A phenylalanine stands out on one strand of the target, just ahead of a short loop bearing a histidine. The target was a DUF5666 domain-containing protein from Lichenibacterium, possibly a single domain of it, and the binder was a nanobody. Nothing was measured at the bench: every structure and outcome described here was computed.

Target sequence: MSDTVTLSGTVADVFAHRFTLKGEGGTVLADLGPKGAERIRLAPGDVVTVTGDAKPSEIKVRTVLRAGETVEVPQGPKPHGKPHGRPGDRSEAA

Starting nanobody: QVQLQESGGGLVQAGGSLRLSCVASGRISSTDPWVWFRQAPGKERKFVAAIHRERTAYAESVKGRFTISRDNAKNTVHLQMNSLKPEDTAVYYCHSFPEDTDEEYWGKGTQVTVSS

In silico complex, binder last:
């Protein structure tokens, strides 16, 4: 039914665009994605609340609340820097 | 086309030791993190240990007994498992992922069985 979870805890370790979050229920792996990791730089010891989608091995983070500020993680958008940046199905002849 | 292959699993008596290895047979960056997970029969897959650059992390249930290490020259990660307990019995999976994409790679797993 609901896929969204909210977890609070302390950042234990940071791995590229992922981090471990130590909370009441144990340690879980969370994923900010490459763009999310550039928007917020988490460090060990940070106390955060994350919301996101629970997957079998990790949480795909949607938001991070730290020190009263909420940062939204961009959903993995398609690359927009390419010349034709979208599927070429409905474009007429290019 | 990165493929991860675990080895070193097997049957061991409680109190014994095993050393797992995971080798990548494709392009993998020296800065990509490596993670070990394990899955006991009928249970969810759980985090065991991770290494990224020089930093390591461990699940509480294995701290002090397991050590993760990395050989960047050989694209290999190891998990030294000491003082093994029956509750460590599980299939152990190796996992890695690039820093700049959402791609991820998984091994097929290696069985570890700890008998009393």
């Amino acid at each position: 039914m609901s896929d969204t979870v909210t977890l609070s805890g302390t950042v234990a370790d940071v791995f590229a665009h992922r981090f471990t979050l130590k909370g009441e229920g144990g340690t879980v792996l969370a994923d900010l994605g490459p763009k999310g990791a550039e928007r917020i730089r988490l460090a060990p010891g940070d106390v955060v609340t994350v919301t996101g989608d629970a997957k079998p091995s990790e949480i795909k983070v949607r938001t991070v609340l730290r020190a009263g500020e909420t940062v939204e993680v961009p959903q993995g958008p398609k690359p927009h820097g390419k010349p034709h940046g979208r599927p070429g199905d409905r474009s007429e002849a290019a | 086309q990165v493929q991860l292959q675990e080895s070193g699993g097997g049957l061991v008596q409680a109190g014994g030791s095993l050393r797992l290895s995971c080798v990548a047979s494709g392009r993998i960056s020296s800065t990509d993190p490596w993670v070990w997970f394990r899955q006991a029969p009928g249970k969810e897959r759980k985090f065991v240990a991770a290494i990224h650059r020089e930093r390591t992390a461990y699940a509480e249930s294995v701290k002090g007994r397991f050590t993760i290490s990395r050989d960047n020259a050989k694209n290999t990660v190891h998990l030294q498992m000491n003082s093994l307990k029956p509750e460590d019995t599980a299939v152990y999976y190796c996992h890695s992922f690039p820093e700049d994409t959402d791609e991820e790679y998984w091994g097929k797993g290696t069985q570890v069985t700890v008998s009393s």

Numbering runs sequentially along each chain, with no antibody scheme applied. Substitutions were always in the nanobody, and each trial was built on and compared with the current lead, initially the starting design, for which no reliable binding position was predicted.

Trial 1, Phe97Asn in CDR3, made essentially no difference to the calculation. With either the aromatic ring or the small amide, the nanobody had no settled place on the target.

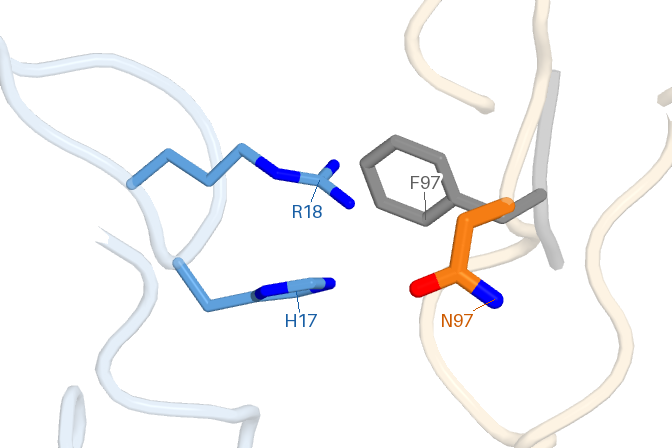
Phe97Asn near target His17 and Arg18, with the old binder laid onto the new pose; old side chains are gray, new ones orange and target residues blue. In every panel, a dashed line is a polar contact in that particular model; only those that persist from model to model count as bonds in the text.

In trial 2, Ala59Leu + Glu99Tyr + Glu104Tyr was disfavored. It enlarged a CDR2 side chain and exchanged two CDR3 acids for aromatics, but no dependable complex emerged to explain the decline.

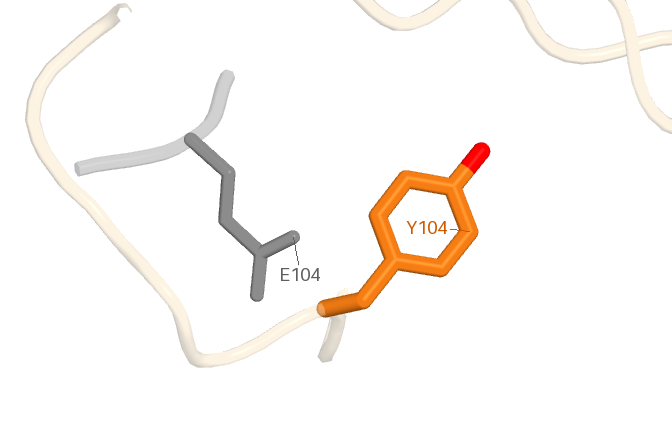
Glu104Tyr, with the old binder laid onto the new pose and no target residue close enough to draw.

Trial 3, His52Lys + Ala57Val, was expected to hurt. CDR2 received a long cation and a branched side chain, and with the docking still uncertain, neither could be singled out.

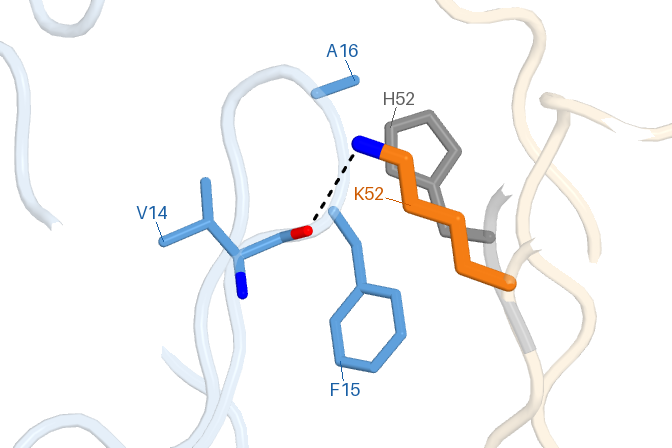
His52Lys beside target Val14, Phe15 and Ala16.

Phe97Trp, in trial 4, came out about level. A larger ring in CDR3 did no more to locate the nanobody than the amide had.

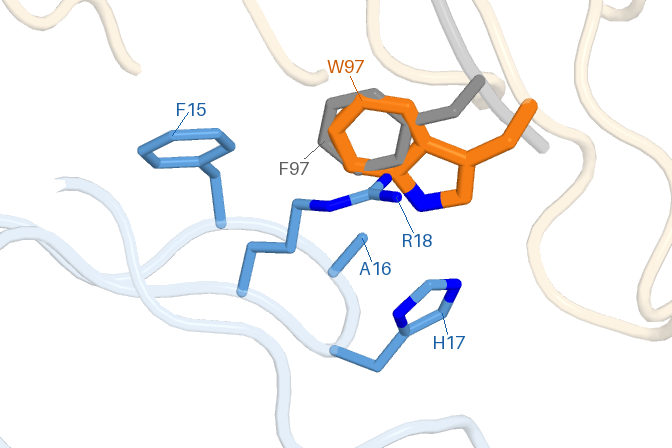
Phe97Trp with target Phe15, Ala16, His17 and Arg18.

The calculation was indifferent to Thr101Leu in trial 5. This more hydrophobic CDR3 residue left the binding position unresolved.

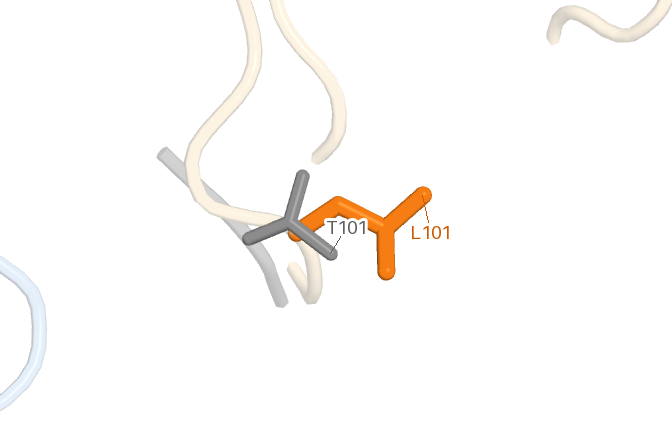
Thr101Leu, with the old binder laid onto the new pose and no target residue within drawing range.

Trial 6, Asp100Ser + Thr101Ser, was roughly neutral. Removing a charge and a methyl group from CDR3 produced no trustworthy interface.

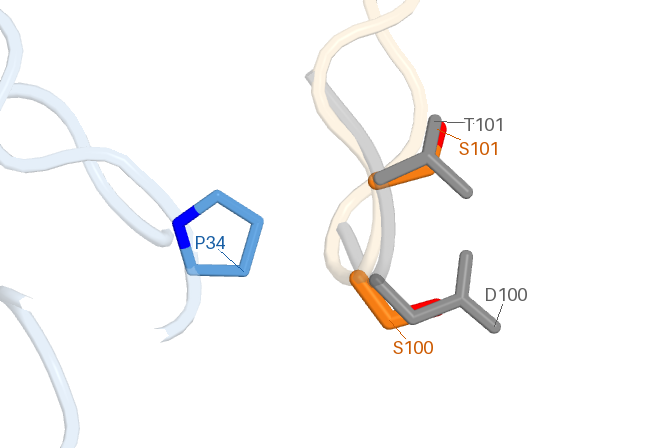
Asp100Ser + Thr101Ser near target Pro34, with the old binder laid onto the new pose.

For trial 7, Thr56Lys was expected neither to help nor to hurt. The added positive charge in CDR2 had no identifiable partner.

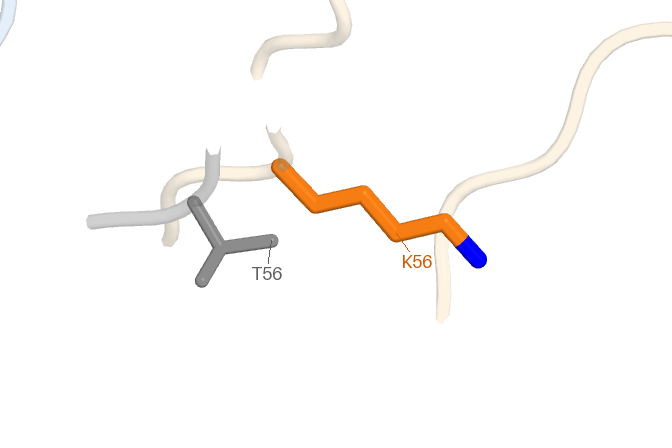
Thr56Lys, with no target residue near enough to show.

Arg55Ile + Phe97Gln in trial 8 also left the prediction about where it was. CDR2 lost a charge and CDR3 a ring, yet the placement stayed ambiguous.

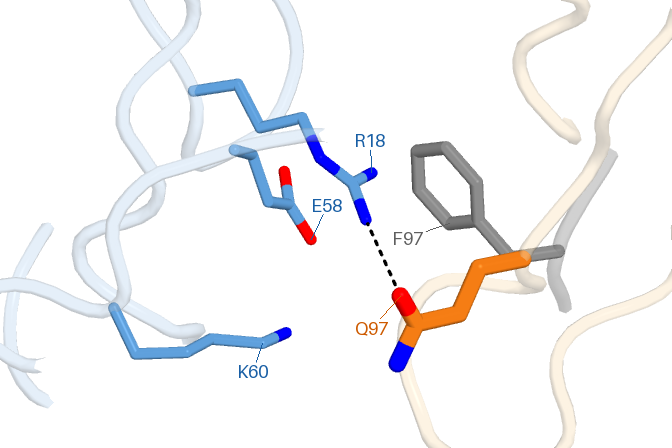
Phe97Gln with target Arg18, Glu58 and Lys60, the old binder laid onto the new pose.

Trial 9 took Asp100Ser alone, with little predicted effect. As in trial 6, deleting this CDR3 carboxylate was not enough to define a complex.

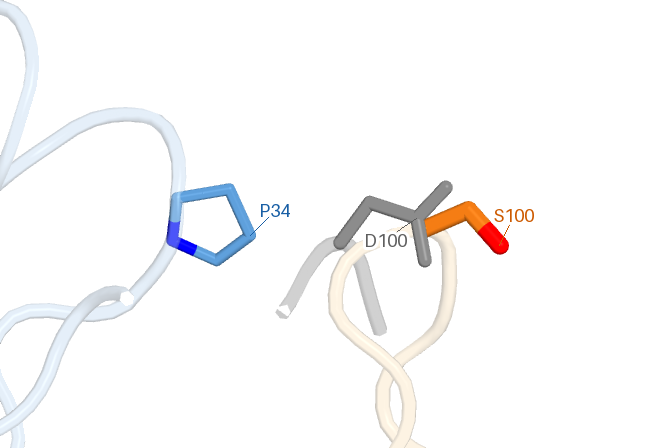
Asp100Ser near target Pro34.

In trial 10, Arg55Leu + Asp100Leu was neither favored nor disfavored. Leucines in place of charges in CDR2 and CDR3 gave no credible docking, and the starting design remained the current lead.

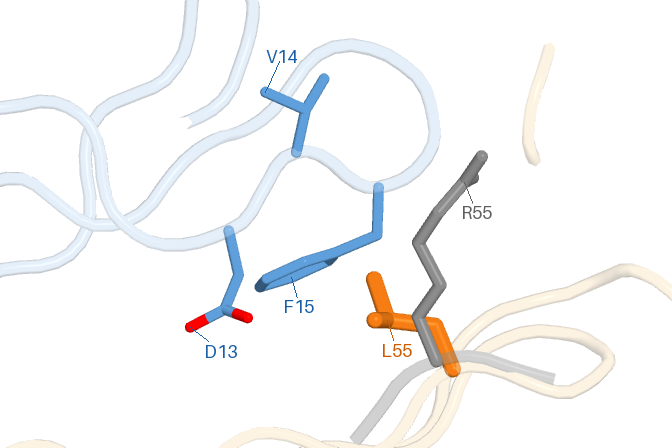
Arg55Leu beside target Asp13, Val14 and Phe15.

Trial 11, Phe97Ala + Glu99Tyr + Glu104Tyr, all in CDR3, was favored by the calculation and became the current lead. A defined complex now appeared. The nanobody's Tyr99 lay against target His17 and Pro34, ring-shaped residues that suit an aromatic partner. Its Tyr104 grazed target Lys55, Ser57 and Lys60, while Ala97 just reached target Arg18 and Glu58.

The same tyrosines had been disfavored in trial 2, alongside Phe97 and Leu59, so their context mattered. Perhaps the small alanine let the loop settle against the target, although no substitution here was tested alone.

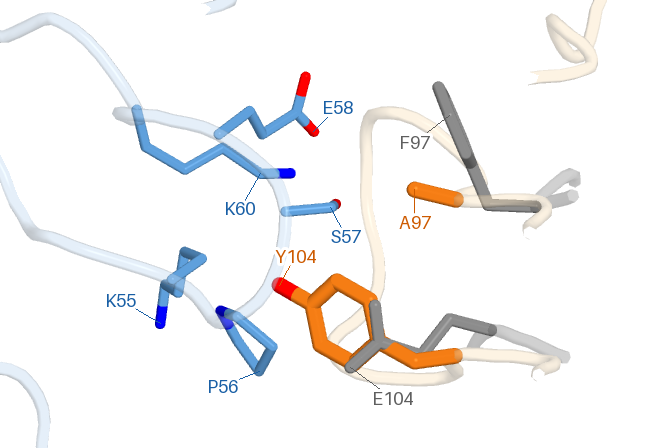
Phe97Ala + Glu104Tyr with target Lys55, Pro56, Ser57, Glu58 and Lys60, the old binder laid onto the new pose.

Pro33Ala + Ala57Phe + Tyr104Glu, in trial 12, was expected to hurt badly. In the current lead, CDR1 Pro33 rested on target Arg18, CDR2 Ala57 on target Asp13, and CDR3 Tyr104 lightly on the region around target Lys55. The variant no longer docked reliably. Losing the proline's rigidity, crowding position 57 or removing the tyrosine ring could each have contributed.

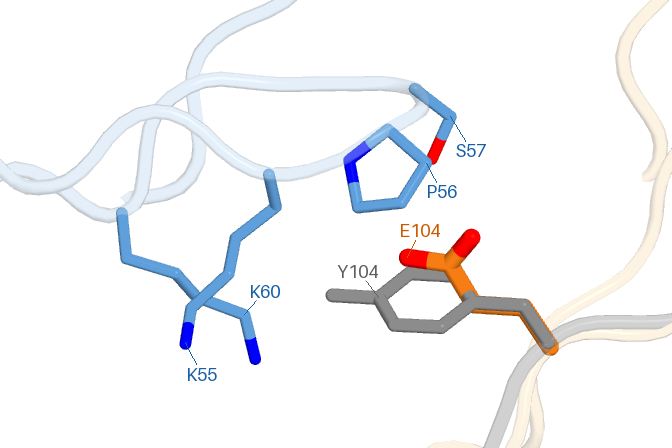
Tyr104Glu with target Lys55, Pro56, Ser57 and Lys60, the variant laid onto the earlier pose.

The calculation strongly favored trial 13, Ala59Leu + Asp100Tyr, which was carried forward. The local changes were modest. CDR2 Leu59 brushed target Thr27, as the alanine had, and CDR3 Tyr100 skimmed target Pro77, Pro79 and Pro83, where the aspartate had found no stable partner.

The nanobody also shifted. Its Thr31 and Pro98 gained backbone hydrogen bonds to target Arg18, and Pro98 another to target Lys60. Meanwhile its His52 left target Phe15, and its Glu60 lost both packing and a salt bridge with target Lys22. Tyrosine suits a proline-rich surface, but the gain may have owed more to this repositioning, and it could not be assigned to either substitution.

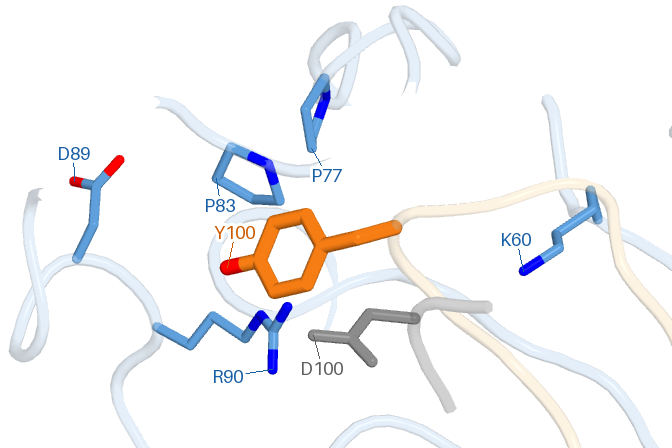
Asp100Tyr with target Lys60, Pro77, Pro83, Asp89 and Arg90.

Trial 14, Arg55Phe + His95Asn, was heavily disfavored. CDR2 Arg55 had lain against target Phe15, and His95, at the base of CDR3, had both packed against and hydrogen-bonded to target Ser57. Afterwards there was no convincing complex. The shorter asparagine may have failed to reach the serine, or a rigid ring may have fitted poorly where the flexible arginine had been.

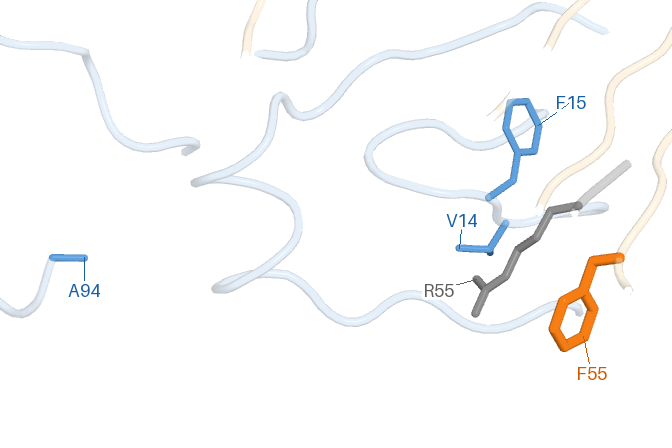
Arg55Phe with target Val14, Phe15 and Ala94.

In trial 15, Ser30Val + Tyr99Arg + Tyr100Phe was expected to hurt a great deal. The defined binding position disappeared. CDR1 Ser30 had made no consistent contact, and Tyr100, which lost only a hydroxyl, had touched the target's prolines lightly. That made Tyr99Arg the likeliest cause, though an unproven one, since it put a flexible cation in place of a ring seated on target His17, Gly33 and Pro34.

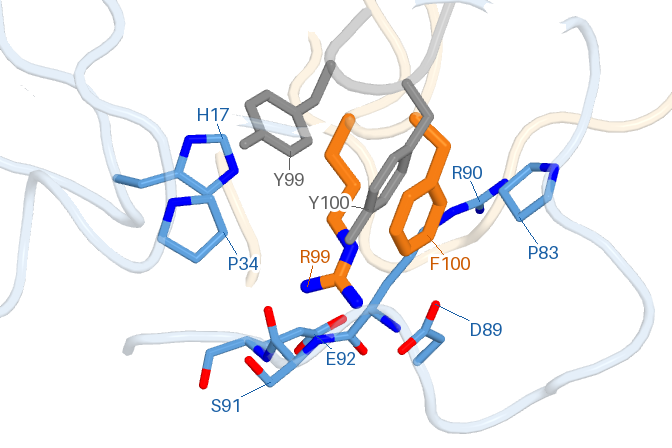
Tyr99Arg + Tyr100Phe with target His17, Pro34, Pro83 and Asp89 through Glu92, the variant laid onto the earlier pose.

Ala57Lys alone, in trial 16, was sharply disfavored. The CDR2 alanine had fitted against target Asp13 and Phe15, and with lysine the docking became unreliable, despite the prospect of pairing with the aspartate. The likely reason was lack of room, which would also be consistent with the losing combinations containing valine or phenylalanine here.

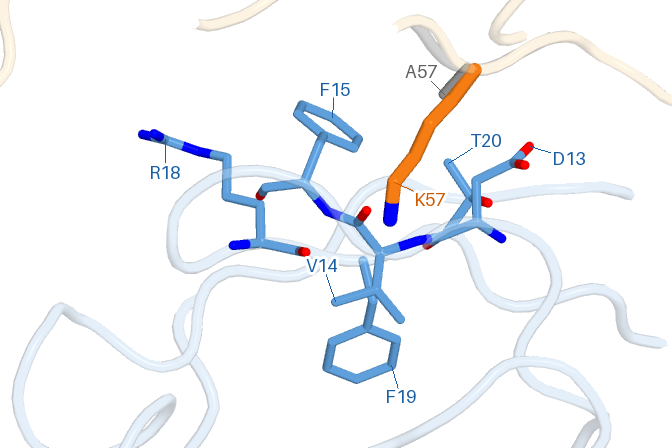
Ala57Lys with target Asp13, Val14, Phe15, Arg18 and Thr20, the variant laid onto the earlier pose.

Trial 17, Pro98Asp in CDR3, was expected to help greatly and became the current lead. The proline's backbone hydrogen bonds to target Arg18 and Lys60 disappeared, and the aspartate held no lasting contact of its own. The gains lay in CDR1: Asp32 formed a salt bridge with target Arg18, Thr31 moved its backbone hydrogen bond from that arginine to target His17, and Pro33 settled against target Ala16. The nanobody's Phe47 gave up its packing on target Thr27, and its Arg55 that on target Phe15.

The benefit therefore seemed indirect. Removing the proline may have relaxed CDR3 and freed the arginine for CDR1, and a negative charge may have suited this basic neighborhood.

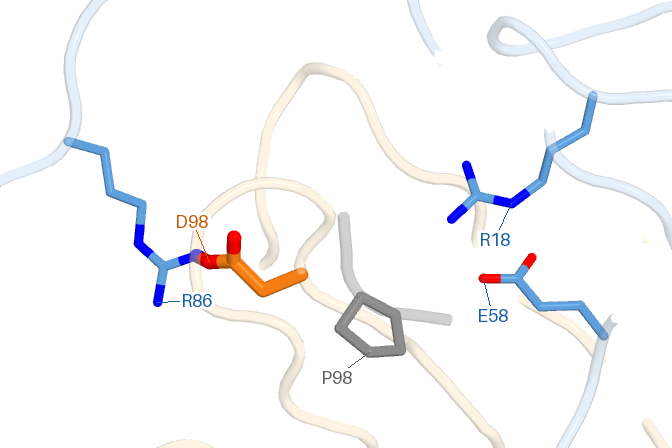
Pro98Asp with target Arg18, Glu58 and Arg86.

This design was the best overall, far ahead of the start and with a confidently predicted interface. It carried Ala59Leu + Phe97Ala + Pro98Asp + Glu99Tyr + Asp100Tyr + Glu104Tyr.

Final nanobody: QVQLQESGGGLVQAGGSLRLSCVASGRISSTDPWVWFRQAPGKERKFVAAIHRERTAYLESVKGRFTISRDNAKNTVHLQMNSLKPEDTAVYYCHSADYYTDEYYWGKGTQVTVSS

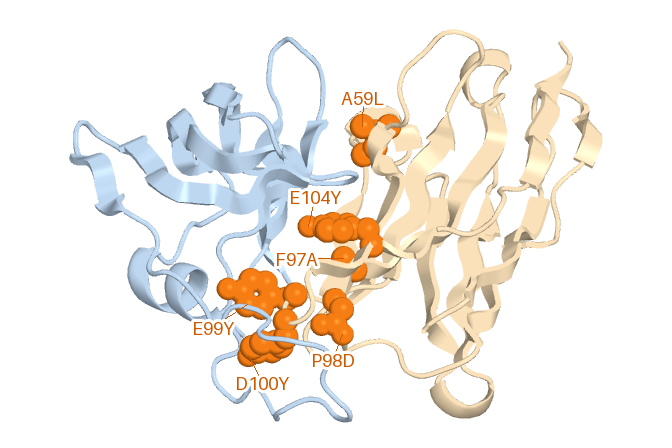
The whole final complex, with the target pale blue, the binder pale orange and side chains that differ from the start as orange spheres.

The predictions favored a close fit around the target's Phe15, supplied by the nanobody's compact Pro33, Ala50 and Ala57. Around it, the nanobody's His52 packed on target Ala16, its Arg55 hydrogen-bonded to the backbone of target Val14, and its Phe47 rested on target Thr20. Basic target residues were met by acids, Arg18 by the nanobody's Asp32, and Lys55 and Lys60 by its Asp102. Target Ser57 was enclosed by framework Phe37 and Trp106 and by the hydrogen-bonding His95.

In CDR3, the favored pattern was alanine at 97, aspartate rather than proline at 98, and tyrosines at 99, 100 and 104. Tyr99 covered target His17, Gly33 and Pro34, and Tyr100 met target Pro77. Tyr104 lay along target Lys55, Pro56 and Glu58, hydrogen-bonding to the glutamate. The clearest thing to avoid was lysine, and probably any bulky residue, at nanobody position 57. Replacing its Pro33, Arg55, His95, Tyr99 or Tyr104 in the docked designs was also disfavored, though that evidence came only from combined substitutions.